# Design review: a minibinder for Flavobacterium signal peptidase I

The target is signal peptidase I from Flavobacterium, an enzyme that cleaves signal peptides from exported proteins. The sequence used may cover just one domain.

Target sequence: MNSKKITPFIIALLAITNLSCQKEVKAFKNSSIANEPTLKLNSTVFISESKVPVQNDFISYNYESEIFGKETRIHRLVAKENDVLEIKNGIVYVNKKDIDQGKNFVHFYKLPKYHYLDIKQKENIIDQFYAVPVGKDSVNALLPDLVAEKYNLKSKRQIKKQGIADIYIKKLYHKDWNEDNFGPLTIPKGKIFIIGDNRHNSEDSRYIGLIDFTQIIGTVVENQ

Starting minibinder, 63 residues: MSDERTREFRQLKVGDDSFAFTIVRTGSRVRVVGLDPERYAEAIAEDLDIDPDEIELIEVRQG

In silico complex, binder last:
Amino acid sequence: MNSKKITPFIIALLAITNLSCQKEVKAFKNSSIANEPTLKLNSTVFISESKVPVQNDFISYNYESEIFGKETRIHRLVAKENDVLEIKNGIVYVNKKDIDQGKNFVHFYKLPKYHYLDIKQKENIIDQFYAVPVGKDSVNALLPDLVAEKYNLKSKRQIKKQGIADIYIKKLYHKDWNEDNFGPLTIPKGKIFIIGDNRHNSEDSRYIGLIDFTQIIGTVVENQ
Amino acid sequence: MSDERTREFRQLKVGDDSFAFTIVRTGSRVRVVGLDPERYAEAIAEDLDIDPDEIELIEVRQG
């Protein structure tokens, strides 16, 4: 009896099944700056409905709000069931490990208005990053961290201090947390914590709470 | 209830300032959504040619 001759047919069937799963990759236009600079505004994002997401994957998920109704959002999955998430001085830790290492984010930086206008022109900062005026002559401006570093603005990053409660975060989590000092939070069964790479302009789990795993539509496998 | 909404990104200049916001229209409701929208509420109302009292101003981060 030669059972190994039947094996090639089974192997081919498994290969066809794998190709069929990969055919469920769909393209979407990213219409949000929430994941800048990693996912560019108006770039194409390719989403697999068959890939099970792991830590640091971007996921697409169903969401509904009073303001926007039903929508599909994309954010980075950073923590799931039994993980302990904490943000300390703007750095995300999961199970005490710094998961932000090696990534580029967007933060607010406080700088003179004339300097910001120069950077905006030279670095082609998109209009959606706009700056919020501070007094007559300064702005708090969203900048990619690498751009801010190029212009020696690292010390001008606006990090909220521990213990200064964000009113919306406090209503949701009942803690004196803010976007830059948050947790520790243990993720319950069936839930995930998502956060945008635009750390200072992303409506993510800090503000909307944990996402149920069943809300996940798919995993980003490629962009642009 | 109908879930039909329109969304429009806008950028407005007031003096040397440039600020961005999203207009969300649901029926006759006009909501202006962004970071610190109250700062330029009158400029926004003038740009939209509607009464400032008819605009709901909402601070929301990007989804």

The target site includes a loop bearing the hydrophobic I67 and F68, a stretch from D127 to P133 near the helical K113, and a polar loop from H200 to E203 near I33 and Y207. All structures and outcomes here are model predictions, untested by experiment. Each trial edits the reference, the best design at that point, beginning with the starting minibinder.

## Trial 1: D17E + Q62M

Binder D17, on strand 2, forms a salt bridge with target K113 and touches P133. Binder Q62, in the C-terminal tail, rests against target I33, A34 and N201, while its backbone hydrogen-bonds to N201 and E203. The predicted effect of D17E + Q62M on binding is negative. The variant has no reliable pose, so contacts cannot show which edit is responsible.

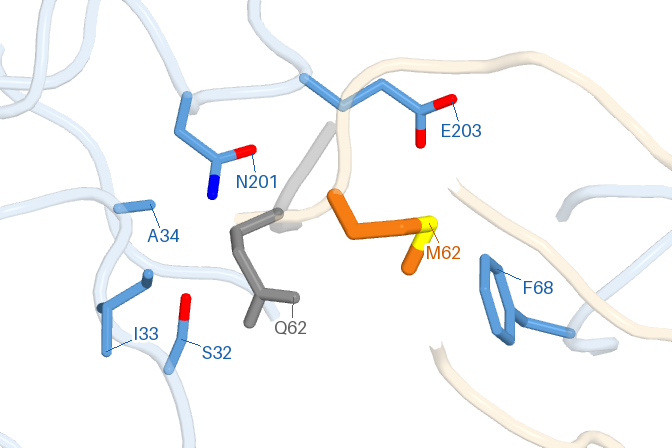
Q62M is shown near target I33, A34, N201 and E203, with the old side chain gray, the new one orange and target residues blue. In every panel, a dashed line is a polar contact in that particular model; the text follows the consensus of the predictions, so the two can differ.

## Trial 2: R39A + Q62R

Binder R39, on helix 1, leans on target P133, and binder Q62 lies between target I33 and N201. With R39A + Q62R in place, the binder is predicted to fall far short of the reference. No dependable complex emerges. Losing the helix contact or adding a bulky charge to the tail could each contribute.

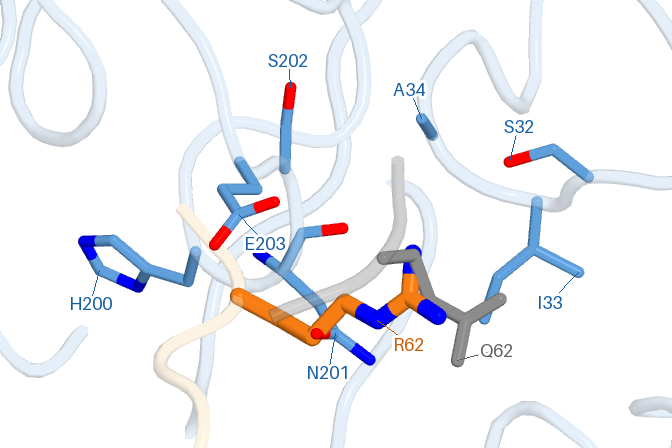
Q62R is overlaid on the reference pose, near target I33, N201 and E203.

## Trial 3: V60M + Q62L

Binder V60, on strand 4, only grazes target I67, F68 and E203, while binder Q62 contacts target I33, A34 and N201. When V60M + Q62L is introduced, predicted binding holds steady, and the reference stands. M60 reaches target I67 and E203. L62 keeps both backbone hydrogen bonds but packs only against target I33. A gain at one position may offset a loss at the other.

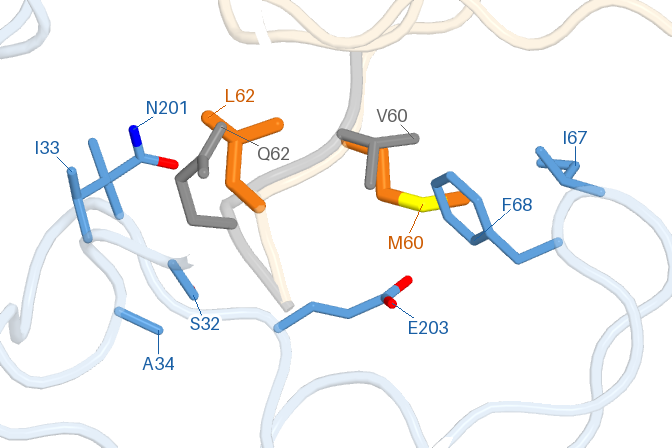
V60M + Q62L is shown with target I33, I67, F68, N201 and E203.

## Trial 4: S18Q + Q62D

Binder S18, on strand 2, brushes target Y130 and A131, and binder Q62 bonds through its backbone to target N201 and E203. The computed effect of S18Q + Q62D on binding is strongly negative. The binder cannot be placed with confidence. Aspartate may be repelled by target E203, or glutamine may crowd the strand, but neither edit is isolated.

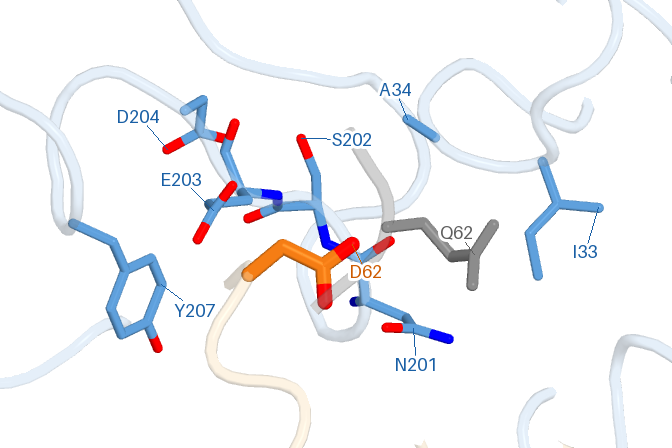
Q62D is overlaid on the reference pose, near target N201, E203 and D204.

## Trial 5: Q62L

This edit alone replaces the binder glutamine lying against target I33, A34 and N201. With Q62L in place, the binder is predicted to underperform the reference. L62 now touches target F68 and retains the backbone bond to N201, but not to E203. Binder L35 also loses its hydrogen bond to target Y130 and its contact with N201. Leucine seems to seat the tail less well here, which suggests that M60 compensates in trial 3.

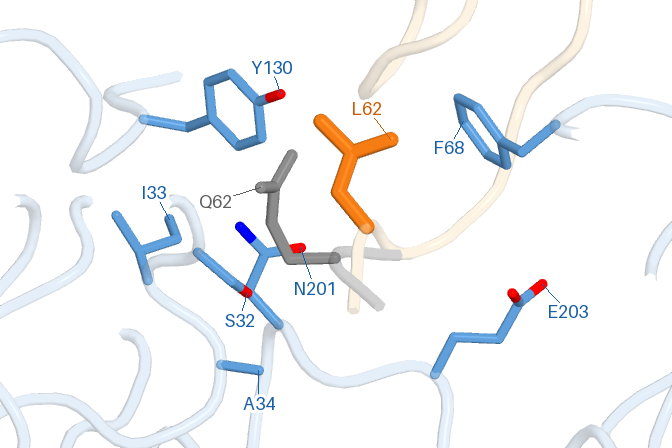
Q62L is shown with target I33, F68, Y130, N201 and E203.

## Trial 6: R61L

Binder R61, in the tail, lies along target N201, S202, E203 and Y207. It hydrogen-bonds to Y207 and pairs with target E179, though the like charge of target K160 is close. When R61L is introduced, predicted binding declines sharply. There is no trustworthy pose to inspect. One possibility is that a branched, greasy side chain fits this polar surface poorly and offers nothing in exchange for arginine's interactions.

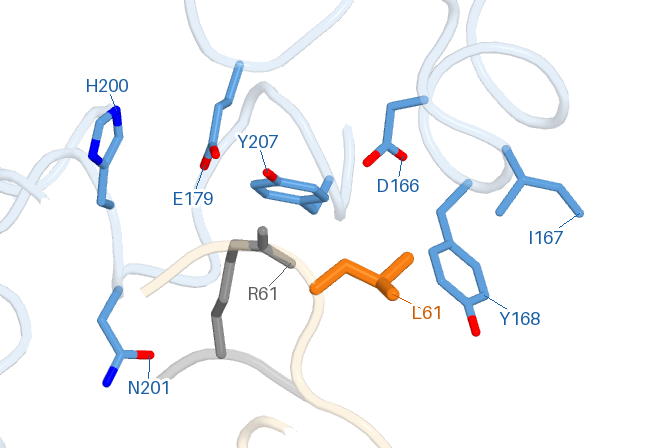
R61L is overlaid on the reference pose, near target Y168, E179, N201 and Y207.

## Trial 7: Q11V

Binder Q11, on strand 1, touches target D127. The predicted effect of Q11V on binding is positive, and the variant becomes the reference. V11 contacts both target D127 and Q128, and binder A20 gains a backbone hydrogen bond to target Y130, although binder R31 stops packing against target I67. Valine favors strand conformations, so it may steady the sheet against this part of the target.

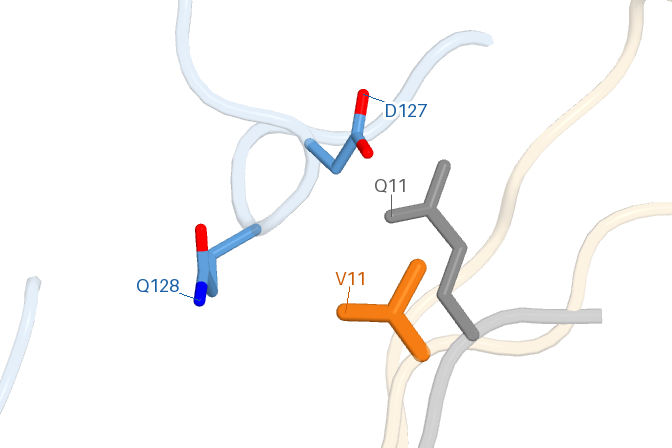
Q11V is shown with target D127 and Q128.

## Trial 8: V24A

Binder V24, on strand 2, sits against target I67 and F68. With V24A in place, the binder is predicted to match the reference, so valine stays. A24 keeps only the F68 contact, but binder T22 meets target F68, binder R31 regains target I67, and binder R5 reaches target G69. These neighbors apparently make up for the smaller side chain.

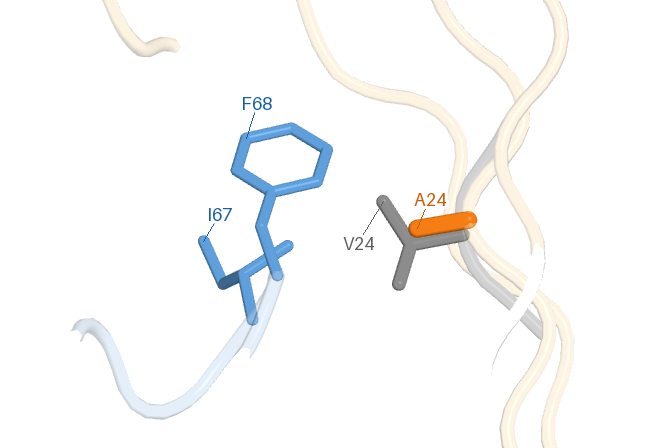
V24A is shown with target I67 and F68.

## Trial 9: D17F + V60R

Binder D17 pairs with target K113 and touches P133, while binder V60 now rests on target E203. When D17F + V60R is introduced, predicted binding improves, and both edits enter the reference.

F17 gives up the salt bridge but covers target K113, A131, P133 and V139, a largely nonpolar patch suited to an aromatic ring. R60 touches target I67 and forms a salt bridge with E203, despite the nearby positive charge of target R73. Binder S18 also gains a hydrogen bond to the target D127 backbone. Either edit, or both, could account for the gain.

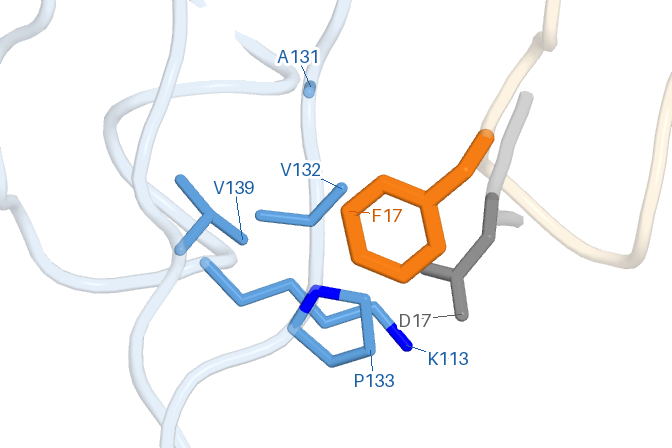
D17F is shown with target K113, A131, V132, P133 and V139.

## Trial 10: R5E

Binder R5, in the N-terminal loop, hydrogen-bonds to the backbone of target E66 and I67 and lies against F68. The modelled effect of R5E on binding is negative. E5 only skims target I67 and F68. The likely reason is that glutamate cannot donate hydrogen bonds to backbone carbonyls as arginine does.

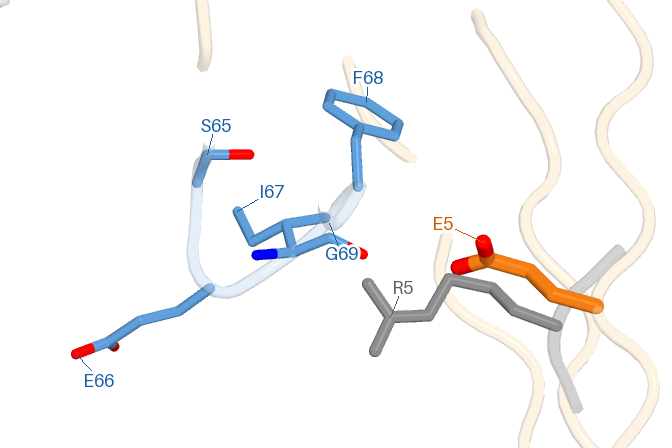
R5E is shown with the target loop from S65 to G69.

## Trial 11: D36A + R61G

Binder D36, in a loop, makes glancing contact with target V132. Binder R61 spans target N201 to E203, Y207 and E179. With D36A + R61G in place, the binder is expected to bind less well than the reference. A36 has no persistent target contact, G61 hardly reaches the polar loop, and binder R60 leaves target I67. Lost packing at position 61 is the likelier cause, although D36A may contribute.

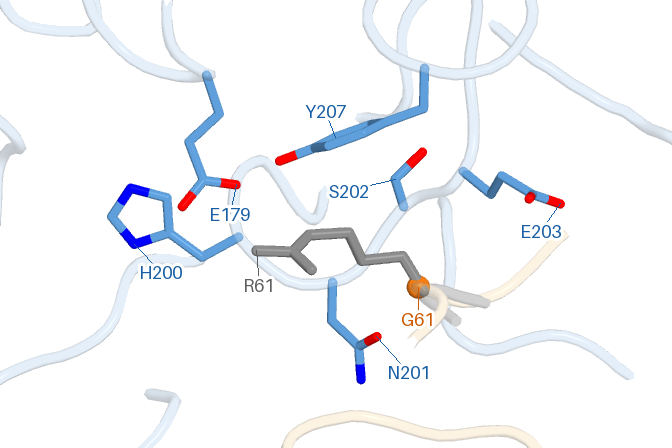
R61G is shown with target E179, N201, S202, E203 and Y207.

## Trial 12: D16Y + F17D

Binder D16, in a loop, contacts target L117 and forms a salt bridge with K113. Binder F17 covers target K113, A131, P133 and V139. When D16Y + F17D is introduced, computed binding drops steeply. No credible pose remains. Earlier references dock with D17, which casts suspicion on D16Y or on removing the salt bridge and the neighboring ring together.

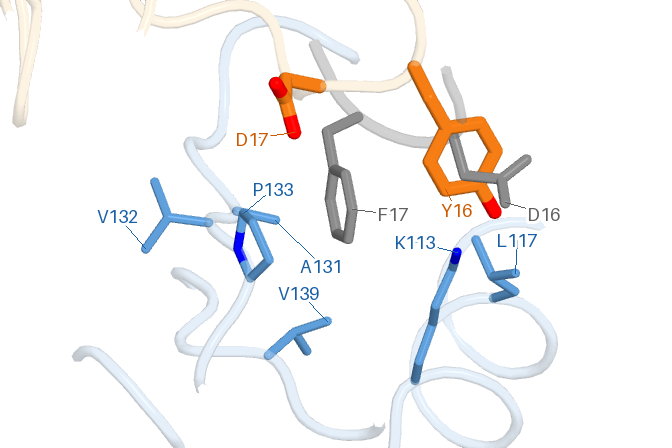
D16Y + F17D is overlaid on the reference pose, near target K113, L117, P133 and V139.

## Trial 13: R61P + G63P

Binder R61 lies along the target's polar loop and bonds to its E179 and Y207. The binder's last residue, G63, makes a backbone hydrogen bond to target S32. The predicted effect of R61P + G63P on binding is positive, and both prolines are carried forward.

P61 still packs against target N201, S202, E203 and Y207, shedding both the salt bridge and the like-charge approach to target K160. P63 keeps the S32 bond and adds target F68 and R73. Binder R60 trades its contact with target I67 for a hydrogen bond to the Y207 backbone. The prolines may stiffen the tail in its bound shape, though their contributions cannot be separated.

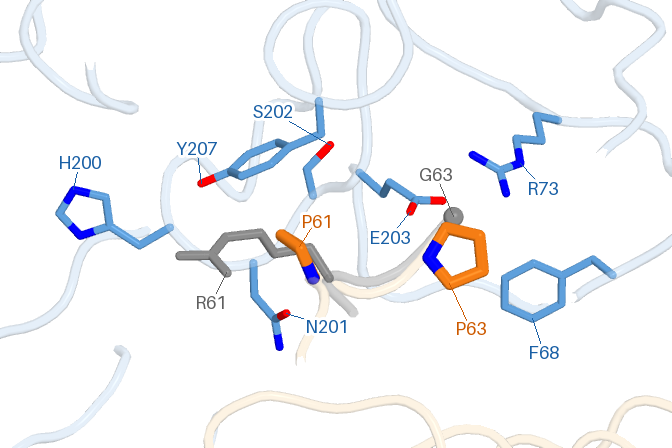
R61P + G63P is shown with target F68, R73, N201, E203 and Y207.

## Trial 14: A20P + Q62L

Binder A20, on strand 2, lightly touches target I33, Q128 and Y130, while binder Q62 rests on target I33 and N201. With A20P + Q62L in place, predicted binding is level with the reference, and neither edit is kept. P20 fits more closely against those three target residues. L62 retains the backbone bonds but loses glutamine's packing, so the edits may cancel.

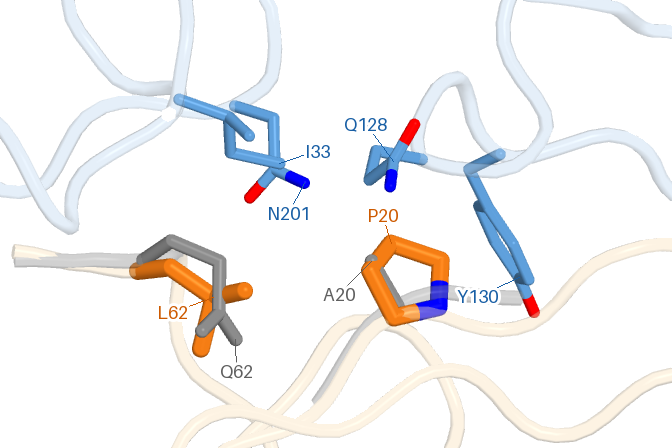
A20P + Q62L is shown with target I33, Q128, Y130 and N201.

## Trial 15: K13Q + L35I

Binder K13, on strand 1, forms a salt bridge with target D127. Binder L35, in a loop, nestles against target F108, Y130 and N201, with a backbone bond to Y130. When K13Q + L35I is introduced, modelled binding holds steady, leaving the reference unchanged. I35 reproduces leucine's contacts, while Q13 loses the salt bridge. That bridge may matter little, or a new backbone bond from binder D16 to target K120 may compensate.

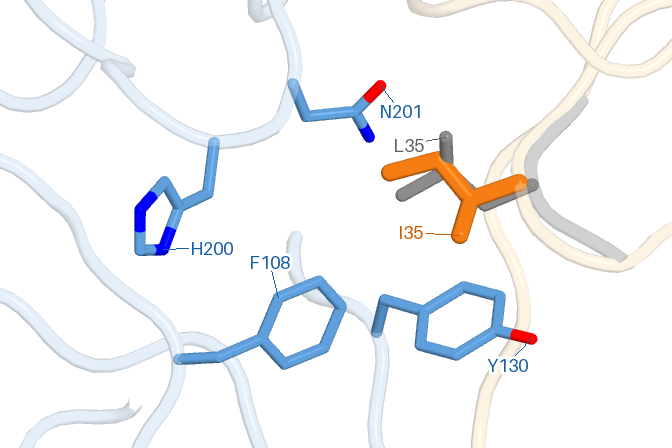
L35I is shown with target F108, Y130, H200 and N201.

## Trial 16: A20P + E59S

Binder A20 grazes target I33, Q128 and Y130, and binder E59, on strand 4, just reaches target Y168. The predicted effect of A20P + E59S on binding is neutral, so neither edit is adopted. P20 again packs more closely, S59 makes a backbone hydrogen bond to target Y168, and binder F19 meets target V132. Binder D16 loses its packing against target K113. The contacts do not clearly explain the lack of a gain.

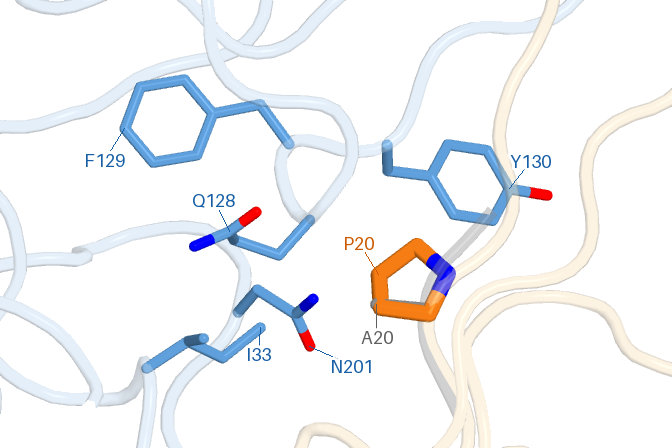
A20P is shown with target I33, Q128, F129, Y130 and N201.

## The resulting design

The best design comes from trial 13 and carries Q11V + D17F + V60R + R61P + G63P. It is predicted to bind far better than the starting minibinder, with a confidently modelled interface.

Final sequence: MSDERTREFRVLKVGDFSFAFTIVRTGSRVRVVGLDPERYAEAIAEDLDIDPDEIELIERPQP

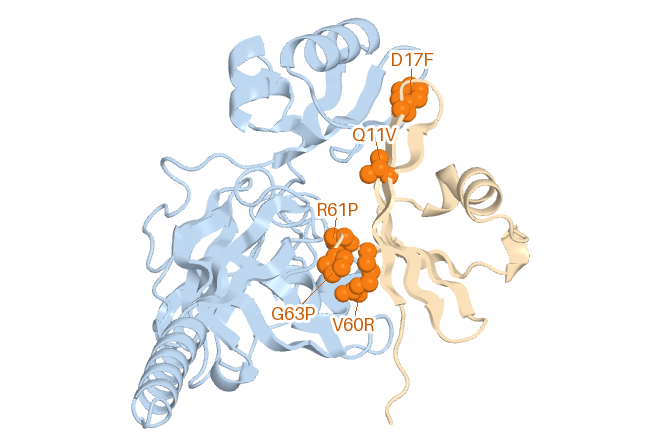
The final complex is shown with the target pale blue, the binder pale orange and side chains that differ from the start as orange spheres.

## What this target wants from a binder

Along target D127 to P133, the predictions favor hydrophobic side chains on the binder: valine at 11, phenylalanine at 17, and leucine or isoleucine at 35. Of the retained edits, only Q11V shows its benefit in isolation. Binder D16 supplies a negative charge beside target K113, and a small S18 bonds to the target backbone. Paired edits that enlarge either residue fare very poorly.

At the target's I67 and F68 loop, the predictions favor arginine over glutamate at binder position 5, probably as a hydrogen-bond donor. Position 24 accepts valine or alanine.

At the target's polar loop, the favored binder tail has R60 paired with target E203, prolines at 61 and 63, and Q62 anchored through its backbone. Position 61 accommodates arginine or proline, both of which pack along this loop. The predictions argue against leucine at 61 and, less firmly because the edits are paired, against glycine there or methionine and charged residues at 62. Leucine at 62 lowers predicted binding on its own and only breaks even in combination, so glutamine remains the favored choice.